Mutating a nanobody against an MpsC domain protein

The target was a Na+-translocating membrane potential-generating system MpsC domain-containing protein from Paenibacillaceae, or possibly one domain of it.

Target sequence: MMIAKGNEMTELKKLLSRFYNEVNKEIYGFGVNQLKISIEDNIIHFLVKHQRIVALKALELRHASTKLAVDHALHSEFKLRFLEKVEAETDLKVVSILRDYDPSTEWASTLAILE

Starting nanobody sequence: QVQLVESGGGLVQPGGSLRLSCAASGSIRVLSAMGWYRQAPGKQRELVAHITTFGYTDYADSVKGRFTISRDNAKNTVYLQMNSLKPEDTAVYYCNEERLTLRDLVSGSRSSDDSWGQGTQVTVSS

Predicted complex (target, then binder):
Amino acid sequence: MMIAKGNEMTELKKLLSRFYNEVNKEIYGFGVNQLKISIEDNIIHFLVKHQRIVALKALELRHASTKLAVDHALHSEFKLRFLEKVEAETDLKVVSILRDYDPSTEWASTLAILE
Amino acid sequence: QVQLVESGGGLVQPGGSLRLSCAASGSIRVLSAMGWYRQAPGKQRELVAHITTFGYTDYADSVKGRFTISRDNAKNTVYLQMNSLKPEDTAVYYCNEERLTLRDLVSGSRSSDDSWGQGTQVTVSS
């Protein structure tokens, strides 16, 4: 029996895109504007553009340390919820999630390392 | 380690119907195909039908239009509805699951991670 691997890759990316958008809405209030998924070996990379939280911009000048703490907490929460969604809905096992977001350009990179 | 539990075989007259089911134990599988092979006495085992987790199906030409495969991903169970049965459909029907790892999908390599059920007899006889 042969699985049509091109179809499976496309559907896996659609599923992961749905997960990413759902978690992004929960954390940042919006889905993503752009999302490119690349898969190489046991690594899945999400290159993403999404809106920043406007209130955090208001904190940049006089409340920088609070802004940094909130940014850190949001990254941690995103990573936890994304991992939980993947493991609840698939048999994929996530070893690590690495993520960074540049609010000035609104680009994020999320790299999931699987077993 | 997956166990496949088959049910629904039996004896039926030509033109009759049977429904096979196969439940896979264990966790939900995102990159898998489940389905049915059959083997008649003195013949090679042949694909009957399979369906992927994402719903893509494939059928042997000899059963197209008569058999329908479906899948319940929440239960990790596949069903084969067999209509308009013919004596030449007589065989042992084996449930099969083929799984791909993420690496297999990316590399194009073929995994040998197949699981098989014990088989259920389907007999179509006047």

The site combined the target's N-terminal loop, a helix carrying Glu8, Met9, Glu11 and Leu12, strand residues Ile39 and Ile44, and loops bearing Asp41 and Asp91. It thus set hydrophobic side chains among acidic ones. Numbering runs sequentially along each chain and follows no antibody scheme. All structures and binding effects here were predicted by a model, and experiments might disagree.

Each design was made from the best sequence so far, called the parent sequence, and compared with it.

The first design carried L102Y in the nanobody's CDR3, where leucine had rested against target residues Ile39, Asn42 and Ile44. By the model, it was far less likely to bind. No reliable bound arrangement emerged, so new contacts could not be read, but a rigid ring with a hydroxyl may have been too bulky or polar for this spot.

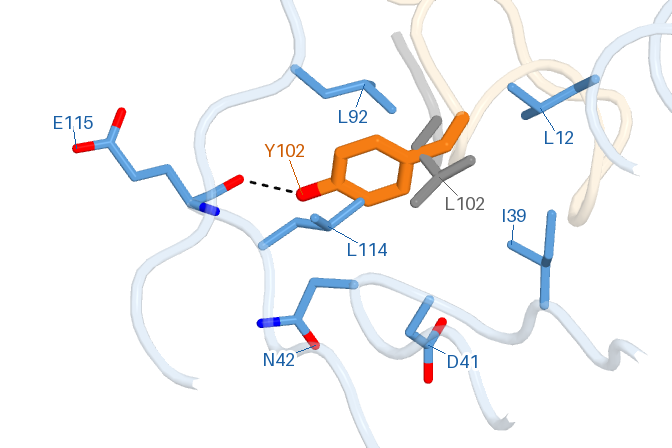
L102Y near target Ile39, Asn42 and Leu114, with the old side chain gray, the new one orange and target residues blue. Throughout, dashed lines are the polar contacts of just the one model drawn; only those that persist from model to model count as bonds in the text.

The next design paired F54R in CDR2 with R103G in CDR3. Phe54 had lain along target Glu8, Glu11, Leu12 and Leu15, while Arg103 had formed a salt bridge with target Asp41. Predicted binding became far less likely, and the nanobody's placement was uncertain. Losing aromatic cover over the leucines, losing the charge pair, or both could have been responsible.

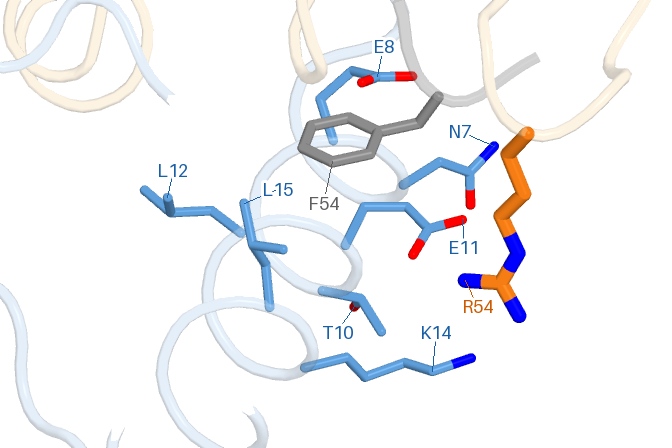
F54R beside target Glu8, Glu11, Leu12 and Leu15.

S32F in CDR1 was then combined with Y56S in CDR2. Ser32 had only grazed target Ile3, whereas Tyr56 had leaned on target Asn7 and Glu11 and hydrogen-bonded to the latter. The model judged this pair much less likely to bind and gave no dependable complex. Serine probably could not span the gap left by the ring, although the added bulk at position 32 may also have interfered.

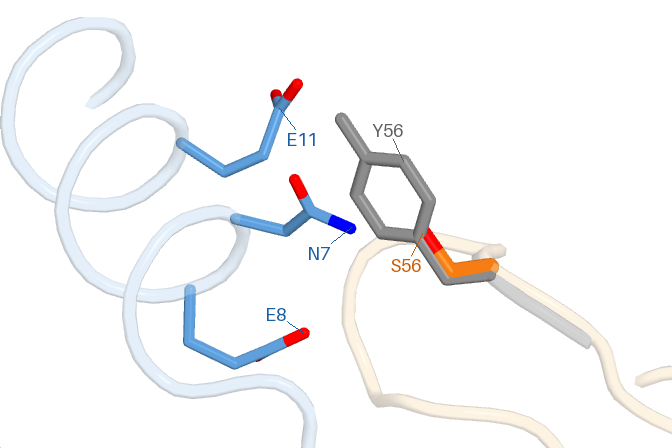
Y56S laid onto the parent's pose, with target Asn7, Glu8 and Glu11.

Another design joined G35R, at a CDR1 glycine with no steady target contact, to R103Q, at the arginine that paired with target Asp41. It came out less likely to bind in the model, with its contacts unresolved. Glutamine can form hydrogen bonds but lacks the charge for a salt bridge, and an arginine in place of glycine might have crowded the nanobody's own fold.

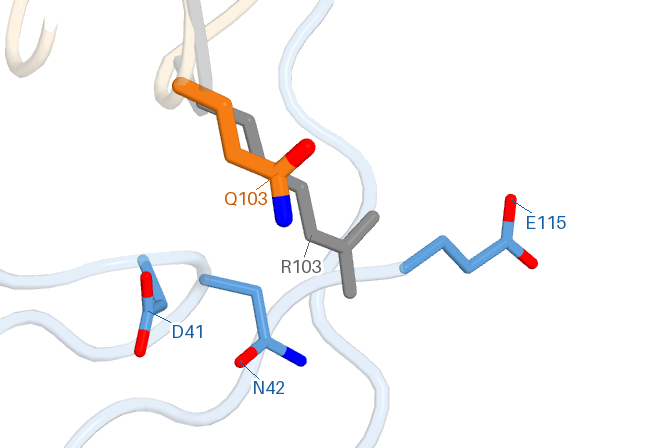
R103Q near target Asp41, Asn42 and Glu115.

V106L lengthened a CDR3 side chain that had sat against target Ile39 and Glu40. This single mutation made binding less likely, by the model. There was no trustworthy structure to explain why. Leucine reaches farther than valine and branches at a different carbon, so shape may have mattered even though the position stayed hydrophobic.

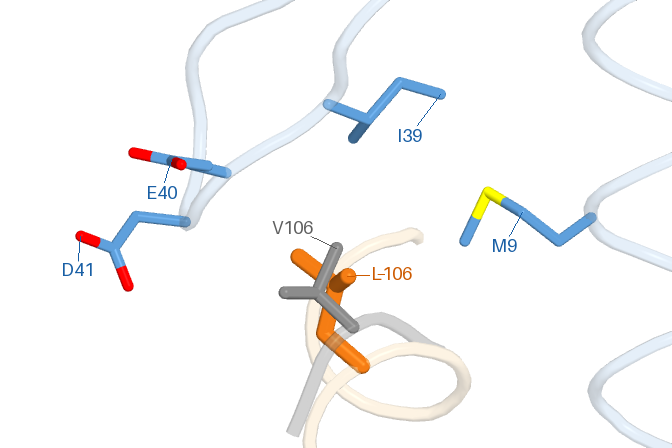
V106L beside target Met9, Ile39, Glu40 and Asp41.

A33F and R103H came next. Ala33 in CDR1 had touched target Ile3, and Arg103 had supplied the salt bridge to target Asp41. The model rated the design less likely to bind and could not place it securely. Histidine is shorter than arginine and mostly uncharged at neutral pH, so it probably made a poorer partner for aspartate. The ring at position 33 may also have lacked room.

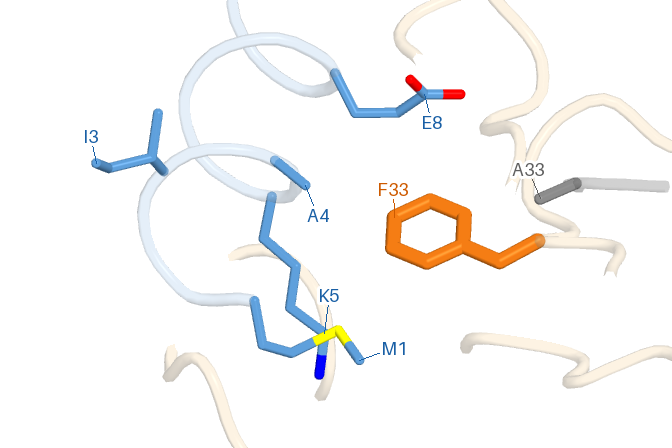
A33F near target Met1, Ile3 and Ala4.

R29L and R110S removed two nanobody arginines. Arg29 in CDR1 had rested on target Asp91, and Arg110 in CDR3 had brushed target Met2 and Lys5. Binding was predicted to be less likely, and no clear interface formed. Reduced positive charge near an acidic site was one possible cause, but neither mutation was tested alone.

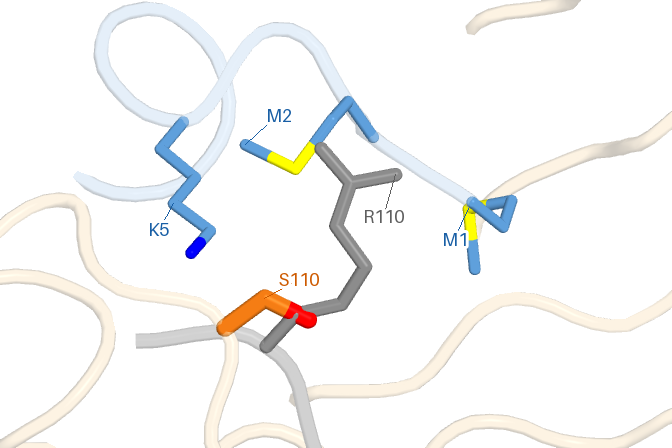
R110S near target Met1, Met2 and Lys5.

G35N was tried together with L102Y. Gly35 had made no lasting target contact, while Leu102 had nestled against target Ile39, Asn42 and Ile44. The result was far less likely to bind, by the model, and lacked a reliable pose. Because L102Y alone had caused a similarly large loss, the tyrosine was probably enough to explain it, and little could be learned about the asparagine.

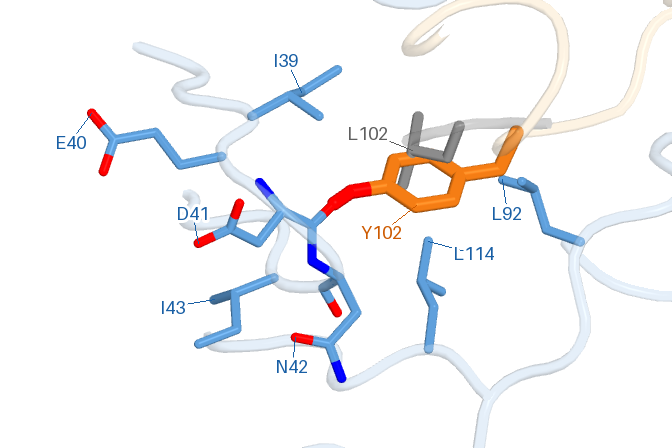
L102Y among target Ile39, Asn42, Leu92 and Leu114.

The following design carried L31D and Y56I. Leu31 in CDR1 had lightly touched target Glu8, and Tyr56 had contacted target Asn7 and Glu11. The model found binding far less likely and left the complex ill defined. Aspartate may have been repelled by the target's acidic residues, and branched isoleucine may have been a poor substitute for a flat ring. The starting nanobody remained the parent sequence.

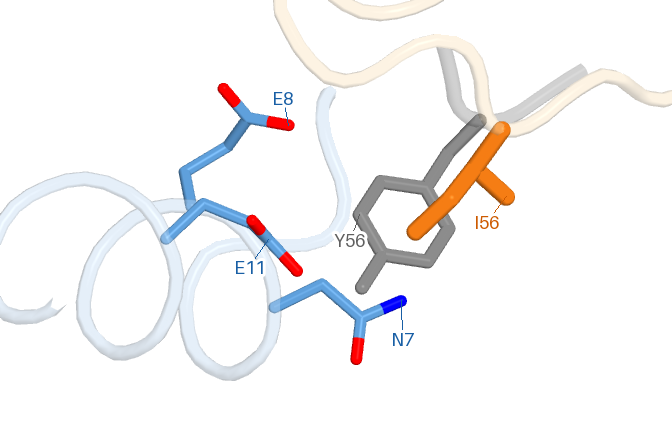
Y56I overlaid on the parent's pose, beside target Asn7, Glu8 and Glu11.

L105F changed a CDR3 leucine that had lain against target Lys5, Glu8 and Met9. This design was more likely to bind, by the model, and became the parent sequence. Phe105 kept those neighbors and also reached target Ile3. Elsewhere, nanobody Ala33 and Glu98 lost their packing against that isoleucine, and Leu100 lost its contact with target Lys5. The broader ring presumably covered the junction of the target's loop and helix well enough to outweigh these losses.

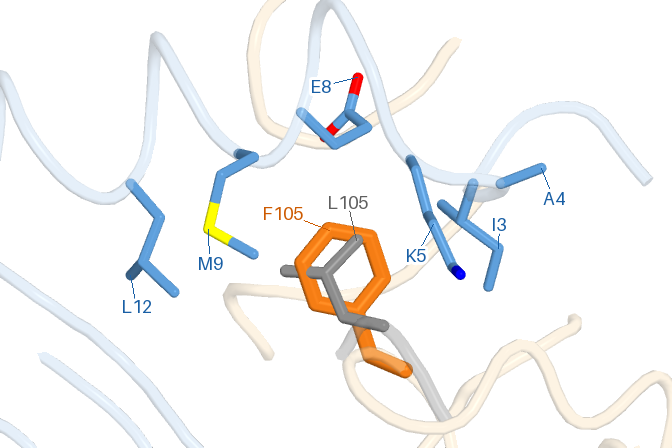
L105F among target Ile3, Lys5, Glu8 and Met9.

On this background, L31Y and G108W introduced two large aromatic residues. Leu31 now grazed target Ile3, and Gly108 in CDR3 had no stable target contact. The prediction made this design much less likely to bind, with no convincing pose. The old contacts did not explain the loss, though the rings may have crowded the interface, or CDR3 may have needed glycine's backbone freedom.

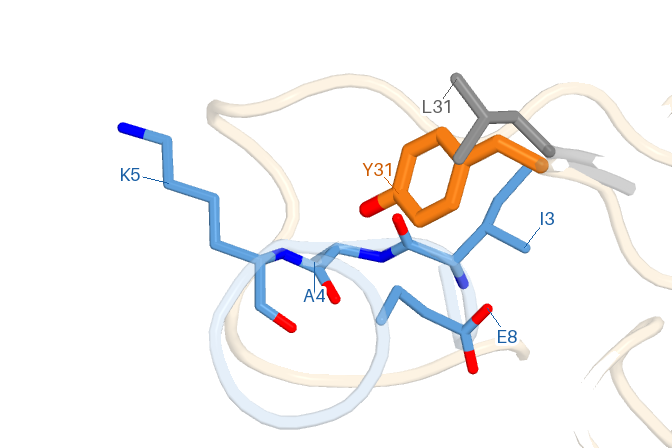
L31Y laid onto the parent's pose, near target Ile3, Lys5 and Glu8.

Y56F and E98L each removed a polar group. Tyr56 had packed against target Asn7 and Glu11, with a hydrogen bond to Glu11, and Glu98 in CDR3 had just reached target Met1 and Ile3. The model scored the pair as more likely to bind, and both mutations entered the parent sequence.

Phe56 gave up the hydrogen bond but kept its packing and added target Glu8, while Leu98 settled against target Met1. Nanobody Ile28, Ala33 and His50 gained contacts with target Glu89, Ile3 and Met1, respectively. The ring at position 56 therefore seemed to matter more than its hydroxyl, which fit the earlier serine and isoleucine designs. Removing a negative charge at position 98 may also have helped.

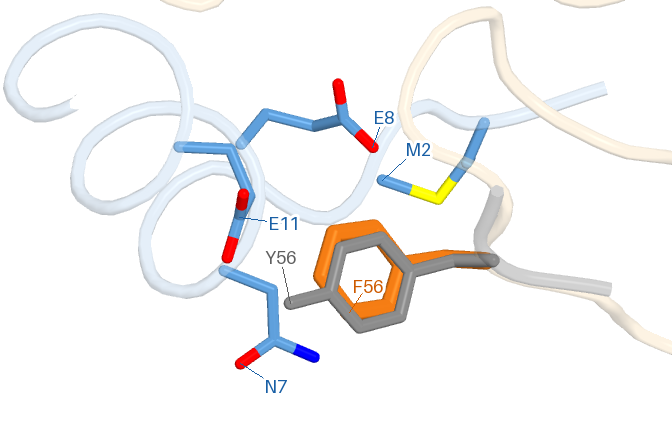
Y56F beside target Asn7, Glu8 and Glu11.

R29Y was next paired with L102W. Arg29 now made only glancing contact with target Asp91, whereas Leu102 sat among target Ile39, Asn42, Ile44 and Leu114. By the model, binding was far less likely, and no firm arrangement was found. Tryptophan, like tyrosine before it, probably overfilled the space that leucine occupied, although a contribution from R29Y could not be excluded.

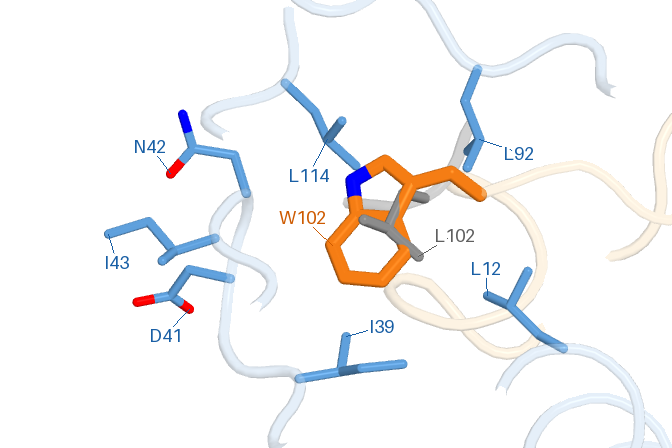
L102W among target Ile39, Asn42, Leu92 and Leu114.

R99H and L102N both fell in CDR3. Arg99 had formed a salt bridge with target Asp91, and Leu102 had occupied the same largely hydrophobic patch. This design was also far less likely to bind in the model, and its contacts could not be assigned. Asparagine is close to leucine in size but polar, so position 102 may have needed hydrophobicity as well as fit. Weakening the charge pair was another plausible cause.

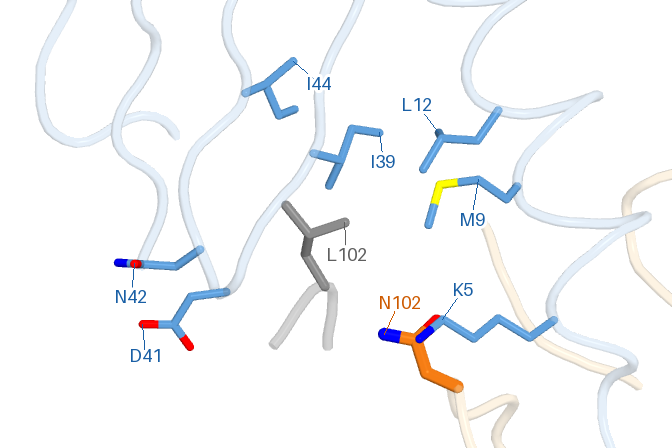
L102N overlaid on the parent's pose, with target Ile39, Asn42 and Ile44.

R29K and S32K placed two lysines in CDR1, where Arg29 had skimmed target Asp91 and Ser32 had skimmed target Ile3. The model considered binding much less likely and offered no credible complex. Such light contacts did not account for so large a change. Both designs that enlarged Ser32 fared badly, hinting at limited room there, but each carried a second mutation.

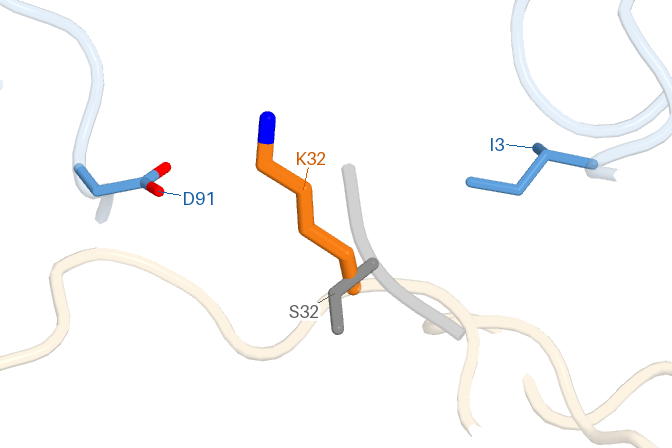
S32K laid onto the parent's pose, with target Ile3 and Asp91.

Another design combined R29G in CDR1 with L100R in CDR3. Arg29 had been in marginal contact with target Asp91, and Leu100 had rested on target Ile3. Binding became more likely, by the model, and both mutations were carried into the parent sequence.

Arg100 still lay against target Ile3 and added a salt bridge to target Glu8, while Gly29 stayed at the edge of target Asp91. Nanobody Leu31 gained packing against target Leu12 and Leu92, and Phe105 also reached Leu12. Meanwhile, Ile28 lost target Glu89, and Ala33 and Thr52 lost target Ile3. Arginine plausibly suited position 100 because its hydrocarbon stem could stand in for leucine while its tip met an acid. Glycine may have let CDR1 settle differently, so the gain belonged to the pair.

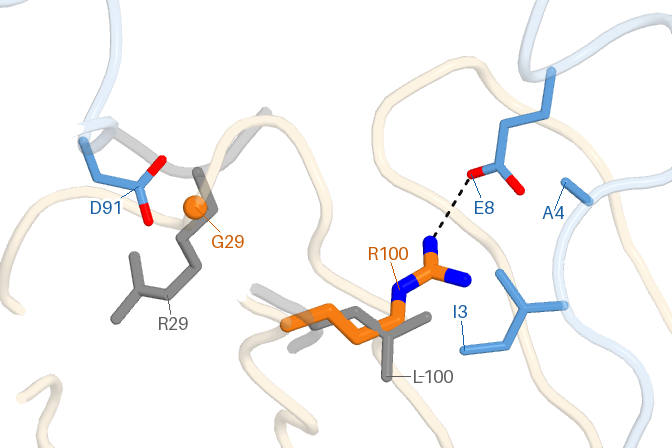
L100R and R29G with target Ile3, Glu8 and Asp91.

V106T replaced a methyl group with a hydroxyl on a valine that by now only brushed target Met9, Ile39 and Asp41. The design was about as likely to bind as the parent sequence, by the model, and was not kept. Thr106 packed against target Asp41 and hydrogen-bonded to its backbone. That bond may merely have repaid the cost of taking the hydroxyl out of water. Unlike the leucine tried earlier, threonine preserved valine's shape, which could explain why it was tolerated.

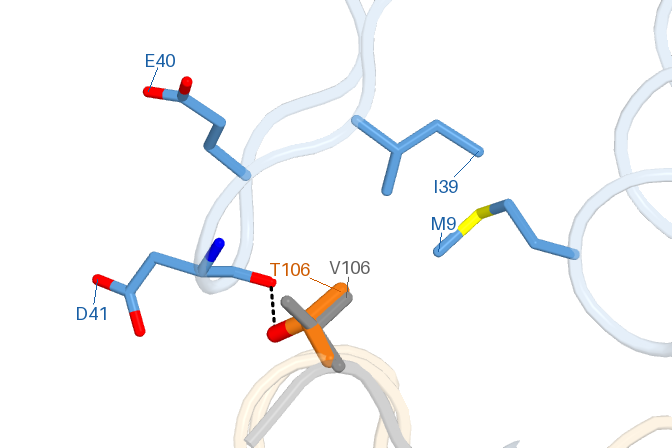
V106T beside target Met9, Ile39 and Asp41.

D58E in CDR2 was combined with L98E, which restored the original glutamate. Neither Asp58 nor Leu98 held a steady target contact in the parent sequence. The predicted likelihood of binding was essentially unchanged, and the parent stayed. Neither glutamate engaged the target consistently, and nanobody Arg100 lost its packing against target Ile3. Leu98 thus appeared dispensable in this background, whatever it had contributed earlier.

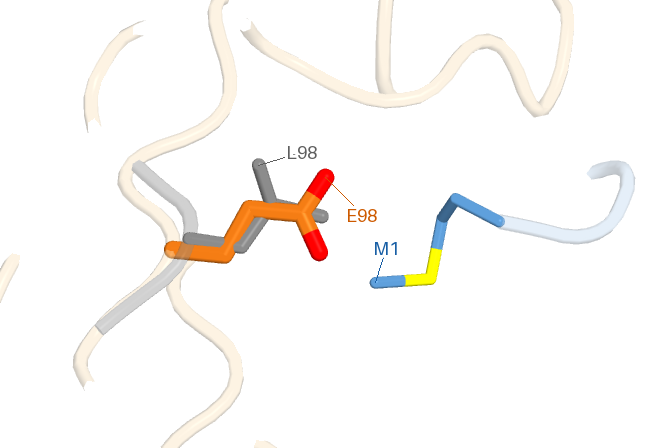
L98E shown with target Met1.

The best design overall carried R29G, Y56F, E98L, L100R and L105F. By the model it was far more likely to bind than the starting nanobody, although its interface was predicted with only moderate confidence.

Final nanobody sequence: QVQLVESGGGLVQPGGSLRLSCAASGSIGVLSAMGWYRQAPGKQRELVAHITTFGFTDYADSVKGRFTISRDNAKNTVYLQMNSLKPEDTAVYYCNELRRTLRDFVSGSRSSDDSWGQGTQVTVSS

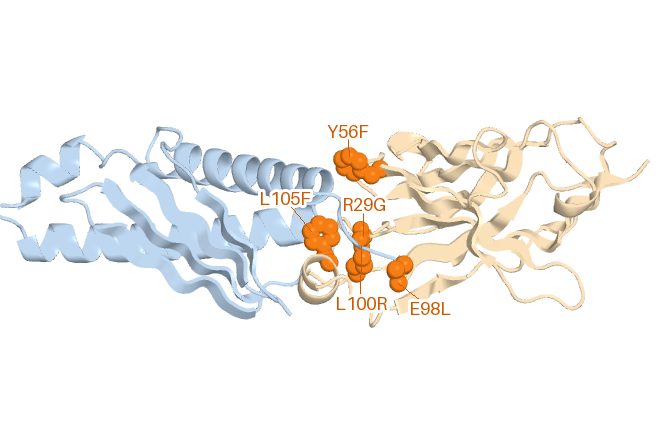
The whole final complex, with the target pale blue, the nanobody pale orange and side chains that differ from the start as orange spheres.

For this target, the predictions favored hydrophobic packing bordered by well-placed positive charges. Aromatic rings at nanobody positions 54, 56 and 105 covered the target helix from Asn7 to Leu12, and Phe105 was the only gain traced to a single mutation. A medium-sized aliphatic side chain, Leu102, fitted among target Ile39, Asn42, Ile44 and Leu114, while nanobody Val30 and Leu31 covered target Leu92. Nanobody Arg99, Arg100 and Arg103 paired with target Asp91, Glu8 and Asp41, respectively, and the hydroxyl-bearing Thr52 hydrogen-bonded to target Glu8.

The predictions argued most directly against tyrosine at nanobody position 102 and leucine at 106. With less certainty, because the mutations came in pairs, they also disfavored tryptophan or asparagine at 102, removing the rings at 54 or 56, replacing Leu31, Arg99 or Arg103, and enlarging the small residues at 32, 33, 35 and 108. They favored keeping the existing packing intact and extending it toward a neighboring hydrophobic surface or acidic side chain.